Mutations in a nanobody designed against a DUF493 protein

The target is a DUF493 domain-containing protein from Flavobacteriales.

Target sequence: MEEFEGLKVQLEQTDFPQVYFFKFIVPNKNDNVARVSALYSSDTQVQMKPSSSGKFISMSAKQVMLSADEIISIYKKASAIEGIISL

Starting nanobody, numbered sequentially rather than by an antibody scheme: QVQLQESGGGLVQPGGSLRLSCAASGFTSSDYYMGWFRQAPGKEREFVAASVWRIGITNYADSVKGRFTISTDNAKNTVYLQMNSLNSGDTAVYYCAAADVQEGSVVFEEEADYWGQGTQVTVSS

The two are predicted to dock like this:
């Protein structure tokens, strides 16, 4: 799959391990908060901010990542969530 | 100070195409989201498309998927919106928006930090 190839190339130009900043926006339904939180290790703190309408939730986290492939794996897993926006 | 300037709007026939441009200046960091919103008369401003400037990840509203394409030219600090197969529902003022990666987004208008003045797109029936 070529969707994340540009991201992979850019990440491979950086040093690891690194603290990576993830931001996802999900529809506020169907336990989407729990699904996104499960992408991270249990000690990662996730900040959440509902949209003004309450229909969406912005979820941000910083996590130590060991490789470009680990980062891409998180984006691939997140893409399975219906309505998710990856930033 | 970040400044955004849209161009490329105009009058177009149904089924036609337009390409919008947004020139950006004043970024002090490379960590900005950029995107497009639109506002039809009497409607709230709505999300159209967003690009993560450095990574090439793109996002689209369902109403424009397959018809609109967002792209960037990093050398010119410019984001584009290619609009194909236009219909009367696309008539609106189109706004370029930007937000700091850690504090905002360009998916919700209340999270966008910077706005252009807008460019009118009219699809005549």
């Amino acid at each position: 799959m070529e969707e994340f190839e540009g991201l992979k190339v850019q990440l491979e130009q950086t040093d690891f391990p690194q603290v990576y900043f993830f931001k996802f926006i999900v529809p506020n339904k169907n336990d989407n908060v729990a699904r996104v939180s499960a992408l991270y290790s249990s000690d990662t703190q996730v900040q959440m901010k509902p949209s003004s309408s309450g229909k969406f939730i912005s979820m941000s986290a910083k996590q130590v990542m060991l490789s470009a492939d680990e980062i891409i794996s998180i984006y691939k897993k997140a893409s399975a969530i219906e309505g998710i926006i990856s930033l | 100070q970040v400044q955004l300037q849209e161009s490329g709007g105009g009058l177009v026939q149904p089924g036609g195409s337009l390409r919008l441009s947004c020139a950006a200046s004043g970024f002090t960091s490379s960590d900005y989201y950029m995107g497009w919103f639109r506002q039809a008369p009497g409607k709230e401003r709505e999300f159209v498309a967003a690009s993560v400037w450095r990574i090439g990840i793109t996002n689209y509203a369902d109403s424009v998927k397959g018809r609109f394409t967002i792209s960037t030219d990093n050398a010119k600090n410019t984001v584009y919106l290619q609009m194909n197969s236009l219909n009367s529902g696309d008539t609106a003022v189109y706004y370029c928006a930007a937000a700091d990666v850690q504090e905002g987004s360009v998916v919700f208008e209340e999270e966008a930090d910077y706005w252009g003045q807008g460019t009118q797109v009219t699809v005549s029936s």

All structures and binding effects here are computational predictions, and none was measured experimentally.

Trial 1 makes V52R in the binder's CDR2, and predicted affinity is much higher. The starting design has no reliable docking position, whereas the mutant settles into one. R52 lies against target Y20 and hydrogen bonds to target Y20 and Y75 and to the backbone of target F21 and L87. Arginine offers reach and hydrogen bond donors that valine lacks, which probably lets it anchor the binder between a strand, a helix and the target's C-terminus. This design becomes the current lead.

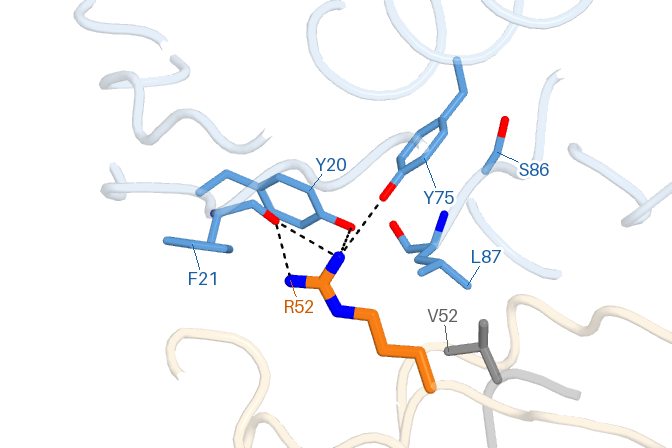
V52R near target Y20, F21, Y75 and L87, with the old side chain gray, the new one orange and target residues blue. The close-ups each come from a single predicted structure, whose polar contacts are dashed; the text follows the consensus of the predictions, so the two can differ.

Trial 2 tries Q102E in CDR3, with essentially no change in predicted affinity. Q102 rests on target F21. Glutamate does the same, and also lies against target K62 and forms a salt bridge with it. The cost of stripping water from the charges may offset their attraction. The mutation is not kept.

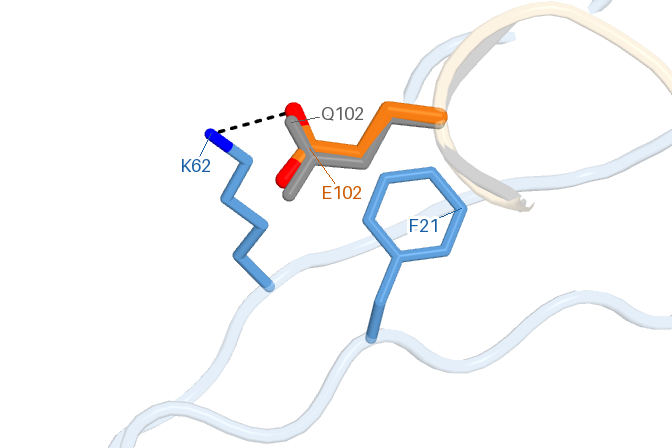
Q102E with target F21 and K62.

In trial 3, I55T in CDR2 leaves the modelled interface about as good as before. Both isoleucine and threonine touch target L7 and Y20, so a smaller, more polar branched side chain seems sufficient here. The current lead keeps I55.

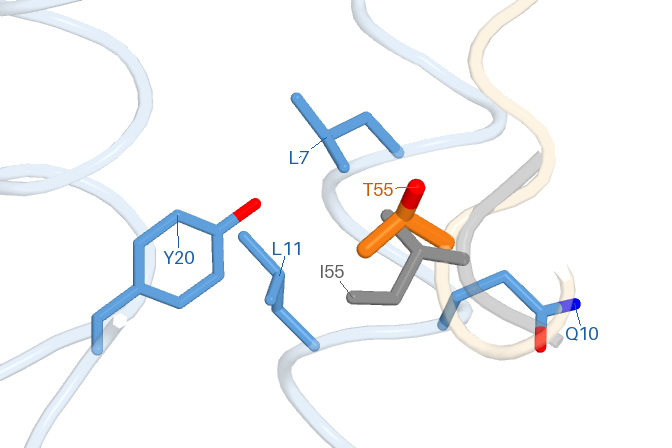
I55T beside target L7, Q10, L11 and Y20.

Trial 4 combines Y33G in CDR1 with V101N and G104N in CDR3, and is expected to reduce affinity sharply. Glycine gives up the packing of Y33 on target L87. N101 keeps neither valine's contact with target F21 nor its backbone hydrogen bond to target K23, and N104 only grazes K23, where glycine's backbone made a hydrogen bond. Binder I55 also leaves target Y20. The losses are too widespread to assign to one mutation, and the set is dropped.

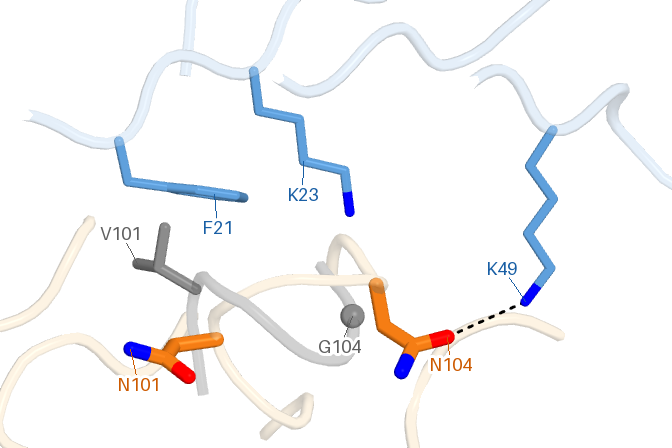
V101N and G104N near target F21, K23 and K49.

With I57G in CDR2, trial 5, the modelled interface deteriorates badly. I57 sits against target L7 and Y75, both on helices, and against target L87. Glycine makes no lasting contact. The isoleucine probably fills a hydrophobic space among these residues that is left empty without it, and it stays.

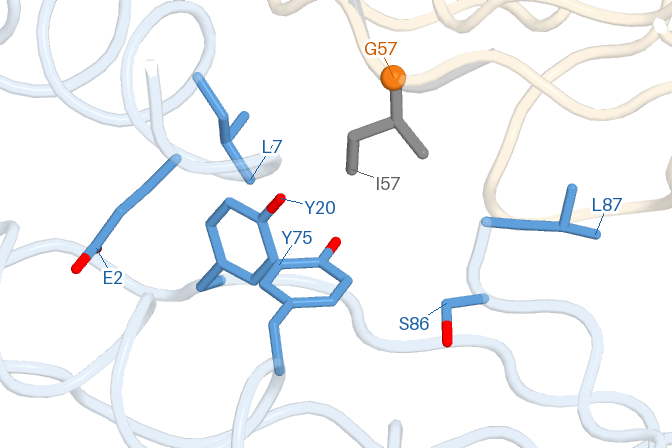
I57G among target L7, Y20, Y75 and L87.

Trial 6 introduces Q102L, E103R and E111V in CDR3, and predicted affinity is far lower. The binder no longer docks reliably. Beforehand, Q102 rests on target F21, while E103 only brushes target K23 and E111 only brushes target K49 and S58. Removing two negative charges and adding a positive one near these lysines may be unfavorable, though the individual effects cannot be separated. None is kept.

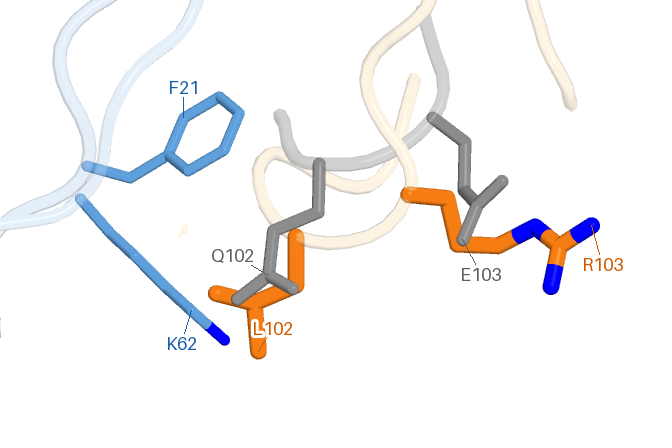
Q102L and E103R with target F21 and K62.

Trial 7 brings together Y33R, I55L and V107E, a set expected to hurt binding. R33 still touches target L87, and L55 keeps target Y20 but loses L7. In CDR3, V107 sits on the hydrophobic target residues I25, I85 and L87, whereas E107 lies against target S51 instead. Binder V101 gains packing on target K23, but binder R52, F108 and E110 lose contacts with target Y20, S51 and S52, respectively. A charge that suits the hydrophobic patch poorly is one plausible cause. The current lead stands.

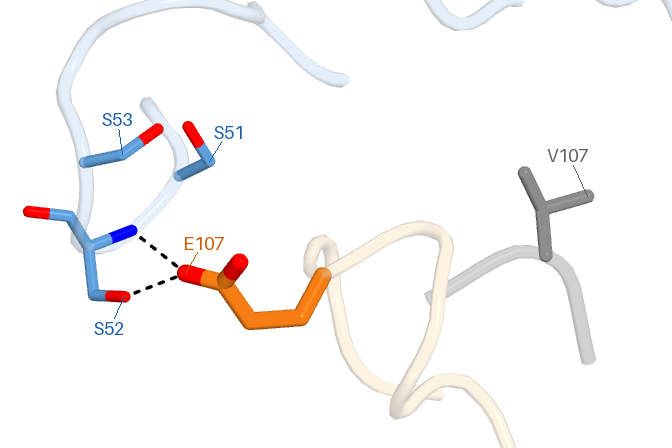
V107E near target S51, S52 and S53, with the old binder laid onto the new pose.

Trial 8, N59L in CDR2, is expected to leave affinity roughly unchanged. Leucine preserves the packing on target I85 but cannot make asparagine's hydrogen bond to the backbone of target S86. Either that bond contributes little or the more hydrophobic side chain compensates. N59 remains.

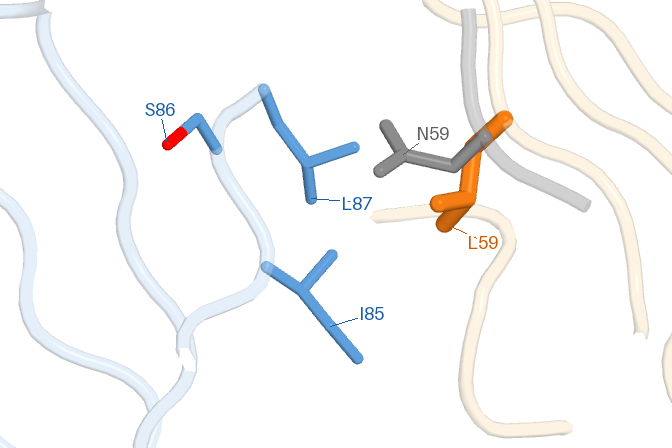
N59L alongside target I85, S86 and L87.

For trial 9 the mutations are R54T, N59D and Q102N, and the modelled interface deteriorates. T54 loses arginine's faint contact with target Q10, D59 retains the contacts with target I85 and S86, and the shorter N102 only skims target F21 and K62. The backbone of binder G56 gains a hydrogen bond to target Q10, but binder R52 loses its hold on target Y20 and Y75. That indirect disturbance may matter more than the local changes. The set is discarded.

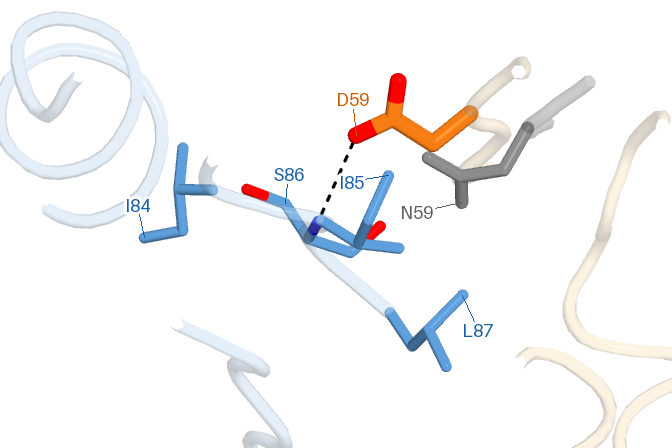
N59D next to target I84, I85, S86 and L87.

Trial 10 tests Y33H, R54L and G104L, and predicted affinity is much lower. H33 still packs against target L87, L54 is as marginal at target Q10 as arginine was, and L104 keeps the backbone hydrogen bond to target K23. The contacts do not explain the decline, and the mutations are not adopted.

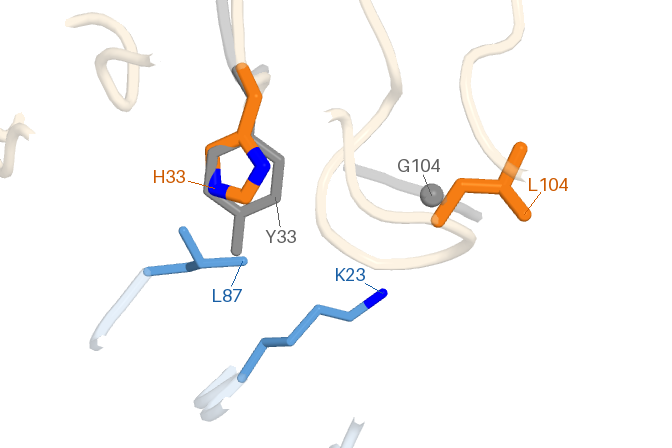
Y33H and G104L with target K23 and L87.

Trial 11 makes S105Y in CDR3, which is expected to enhance affinity. Serine hardly reaches target K23 and L87, while tyrosine packs against both and against the target strand residues I25 and S58. The ring probably covers surface that serine left open, including the hydrocarbon part of the lysine. Binder E111 now lies against target K49 and forms a salt bridge with it, although binder I55 loses target Y20 and binder V107 loses target L87. The design with R52 and Y105 becomes the current lead.

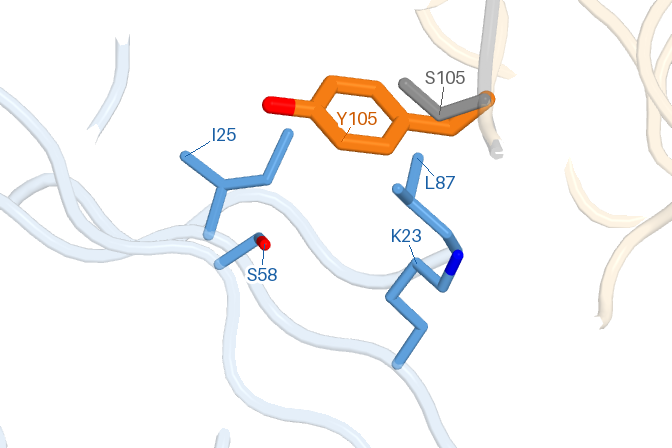
S105Y with target K23, I25, S58 and L87.

Trial 12 repeats Q102E on this background, and predicted affinity again holds steady. E102 stays on target F21 and adds the salt bridge to target K62, while binder E111 loses its packing on target K49. The extra charge pair brings no net benefit, so Q102 stays.

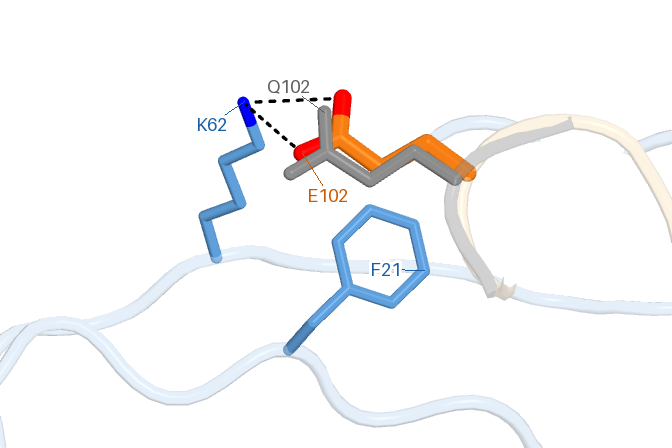
Q102E beside target F21 and K62.

In trial 13, Y33D is expected to hurt binding severely. Aspartate forms a salt bridge with target K23 but gives up tyrosine's packing on target L87. CDR2 rearranges too: binder R52 loses its hydrogen bonds to target Y20 and Y75, binder I57 trades target L7 for F4, and binder I55 picks up target Q10 and L11. A bulky side chain against L87 seems to support the surrounding interface in a way the charge pair cannot. Y33 is retained.

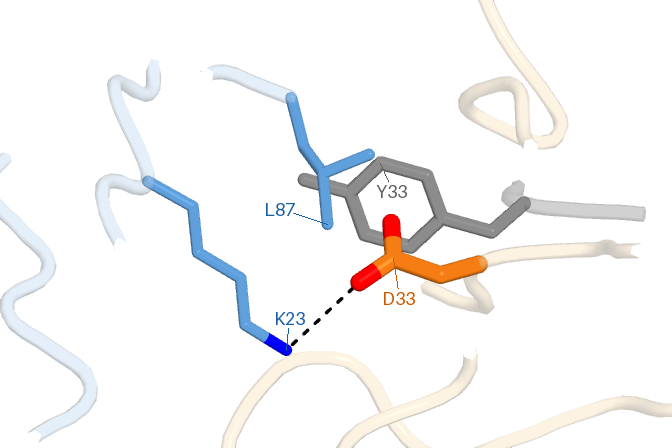
Y33D near target K23 and L87.

Trial 14 combines Y33F, W53V and V101L, and the modelled interface deteriorates greatly. F33 still touches target L87, and CDR2 position 53 has no stable target contact with either side chain. L101 stays on target F21 but loses the backbone hydrogen bond to target K23. The binder shifts, with its N59 gaining packing on target I85 and its Y105 coming away from target K23, I25 and S58. The displaced tyrosine may account for the loss, but what triggers the shift is unclear. The set is dropped.

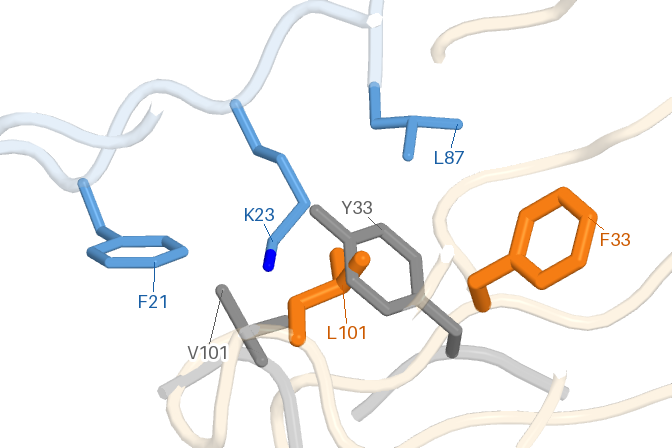
V101L and Y33F with target F21, K23 and L87.

With R52K, R54P and G104A in trial 15, predicted affinity is far lower, and no dependable docking position remains. In the current lead, R54 and G104 only graze target Q10 and K23, respectively, whereas R52 ties together target Y20, F21, Y75 and L87. Lysine keeps the charge but lacks arginine's broad, flat hydrogen bonding group. That is a likely cause, although proline or alanine could also distort the loops. The current lead is unchanged.

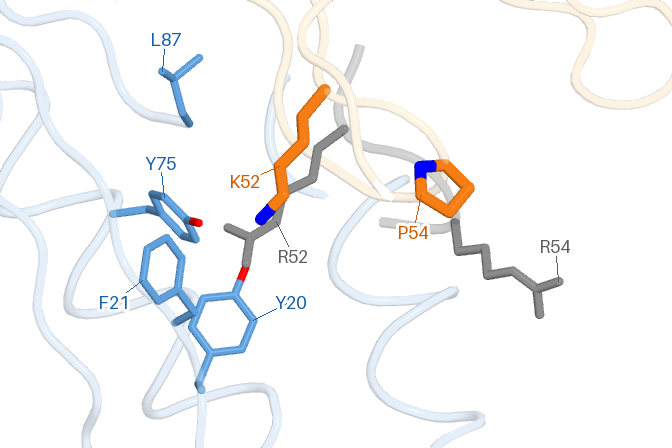
R52K and R54P near target Y20, F21, Y75 and L87.

Trial 16, E111Y, is expected to reduce affinity substantially. The packing and salt bridge between E111 and target K49 disappear, and tyrosine finds no steady partner. Binder Y105 also loses target K23, I25 and S58, suggesting that the glutamate helps keep CDR3 seated on the strands. E111 stays.

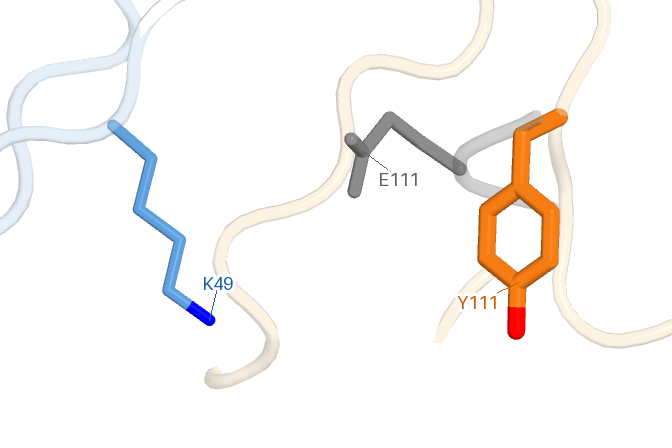
E111Y with target K49.

Trial 17 introduces W53V, Q102E and V107I, and the modelled interface improves. Position 53 still makes no stable target contact. E102 lies against target F21 and K62, forming a salt bridge with the lysine. I107 keeps valine's contacts with target I25 and I85 and also reaches target L87. Since Q102E alone was neutral, better filling of this hydrophobic patch is a plausible explanation, but an indirect effect of V53 or cooperation among the mutations is also possible. All three enter the current lead.

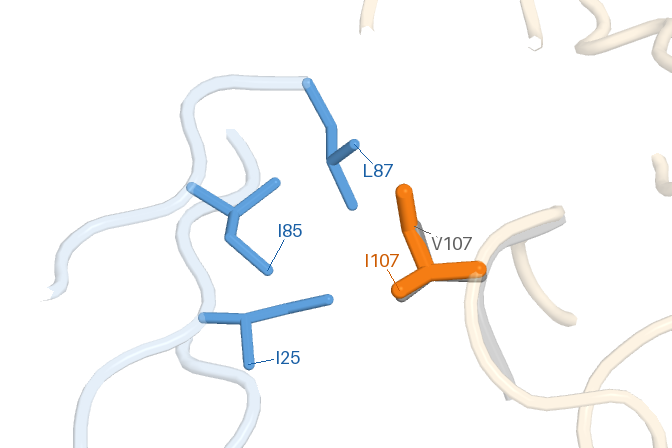
V107I against target I25, I85 and L87.

Trial 18 makes Y33F alone, and predicted affinity is about the same. Phenylalanine packs on target L87 as tyrosine does. Together with the Y33D result, this suggests that the ring matters and the hydroxyl is dispensable. The current lead keeps Y33.

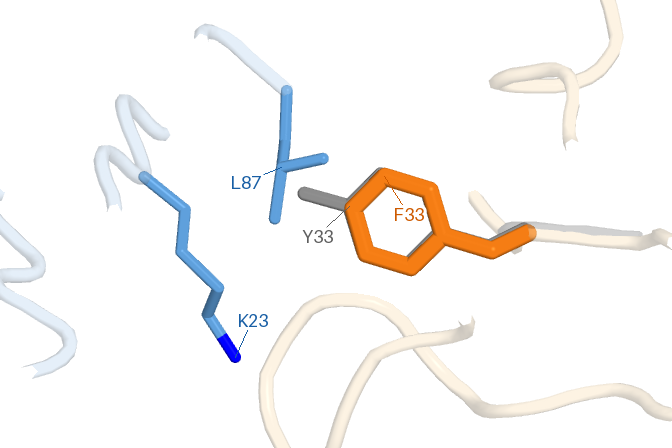
Y33F beside target K23 and L87.

In trial 19, V101L alone is expected neither to help nor to hurt. Leucine preserves the packing on target F21 and the backbone hydrogen bond to target K23. Binder I55 gains target L7, while binder R52 loses its packing on target Y20 and its bond to Y75, and binder I107 loses target I25. F33 and L101 are thus each tolerated alongside V53 here, so the decline in trial 14 may depend on the full combination or the earlier background. V101 is kept.

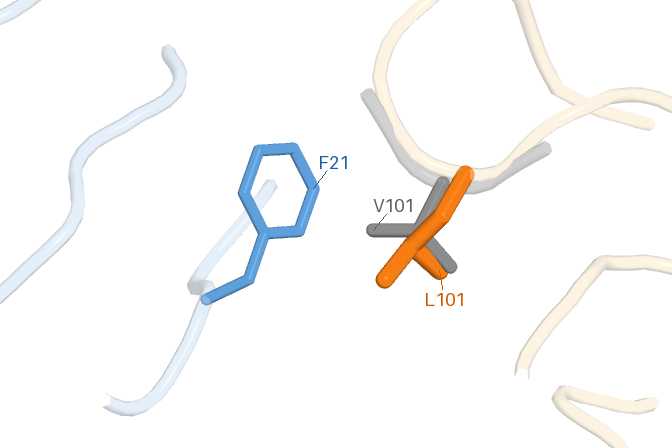
V101L against target F21.

The best design overall is that of trial 17, carrying V52R, W53V, Q102E, S105Y and V107I. Its modelled interface is confident, and its predicted affinity is much higher than that of the starting nanobody.

Final sequence: QVQLQESGGGLVQPGGSLRLSCAASGFTSSDYYMGWFRQAPGKEREFVAASRVRIGITNYADSVKGRFTISTDNAKNTVYLQMNSLNSGDTAVYYCAAADVEEGYVIFEEEADYWGQGTQVTVSS

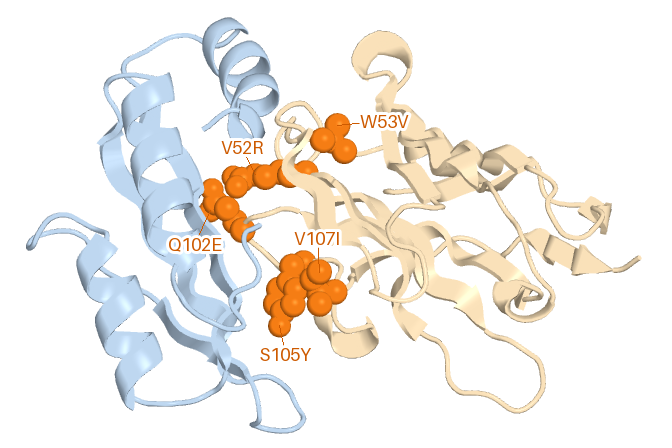
The final complex, with the target pale blue, the binder pale orange and the side chains that differ from the start shown as orange spheres.

The predictions favor a binder that combines a polar anchor with hydrophobic packing around the target's C-terminal L87. The anchor is arginine at binder position 52, bonding to target Y20 and Y75 and to the backbone of target F21 and L87. Around it, the binder does best with a hydrophobic side chain such as isoleucine at 57 for target L7, Y75 and L87, an aromatic ring at 33 for target L87, and tyrosine at 105 across target K23, I25, S58 and L87. Isoleucine at 107 appears to suit target I25, I85 and L87, though it was never tested alone.

Along the target's strands, the predictions favor glutamate at binder position 111 for target K49 and accept valine or leucine at 101, packing on target F21 with a backbone bond to K23. In the best design, binder G104 also bonds to target K23, F108 covers target I25, S51 and F56, and E110 bonds to target S52, although their separate contributions are untested. There is more latitude at binder positions 55, 59 and 102, where threonine, leucine and glutamate, respectively, are each neutral alone.

The changes to avoid, by these predictions, are removing the side chain at binder position 57, exchanging the ring at 33 for a small acid, and replacing the glutamate at 111 with tyrosine. Lysine at 52, a charge at 107 and substitutions of G104 are suspect, but were seen only alongside other mutations. A new salt bridge is not enough by itself to raise predicted affinity, particularly when it costs hydrophobic packing.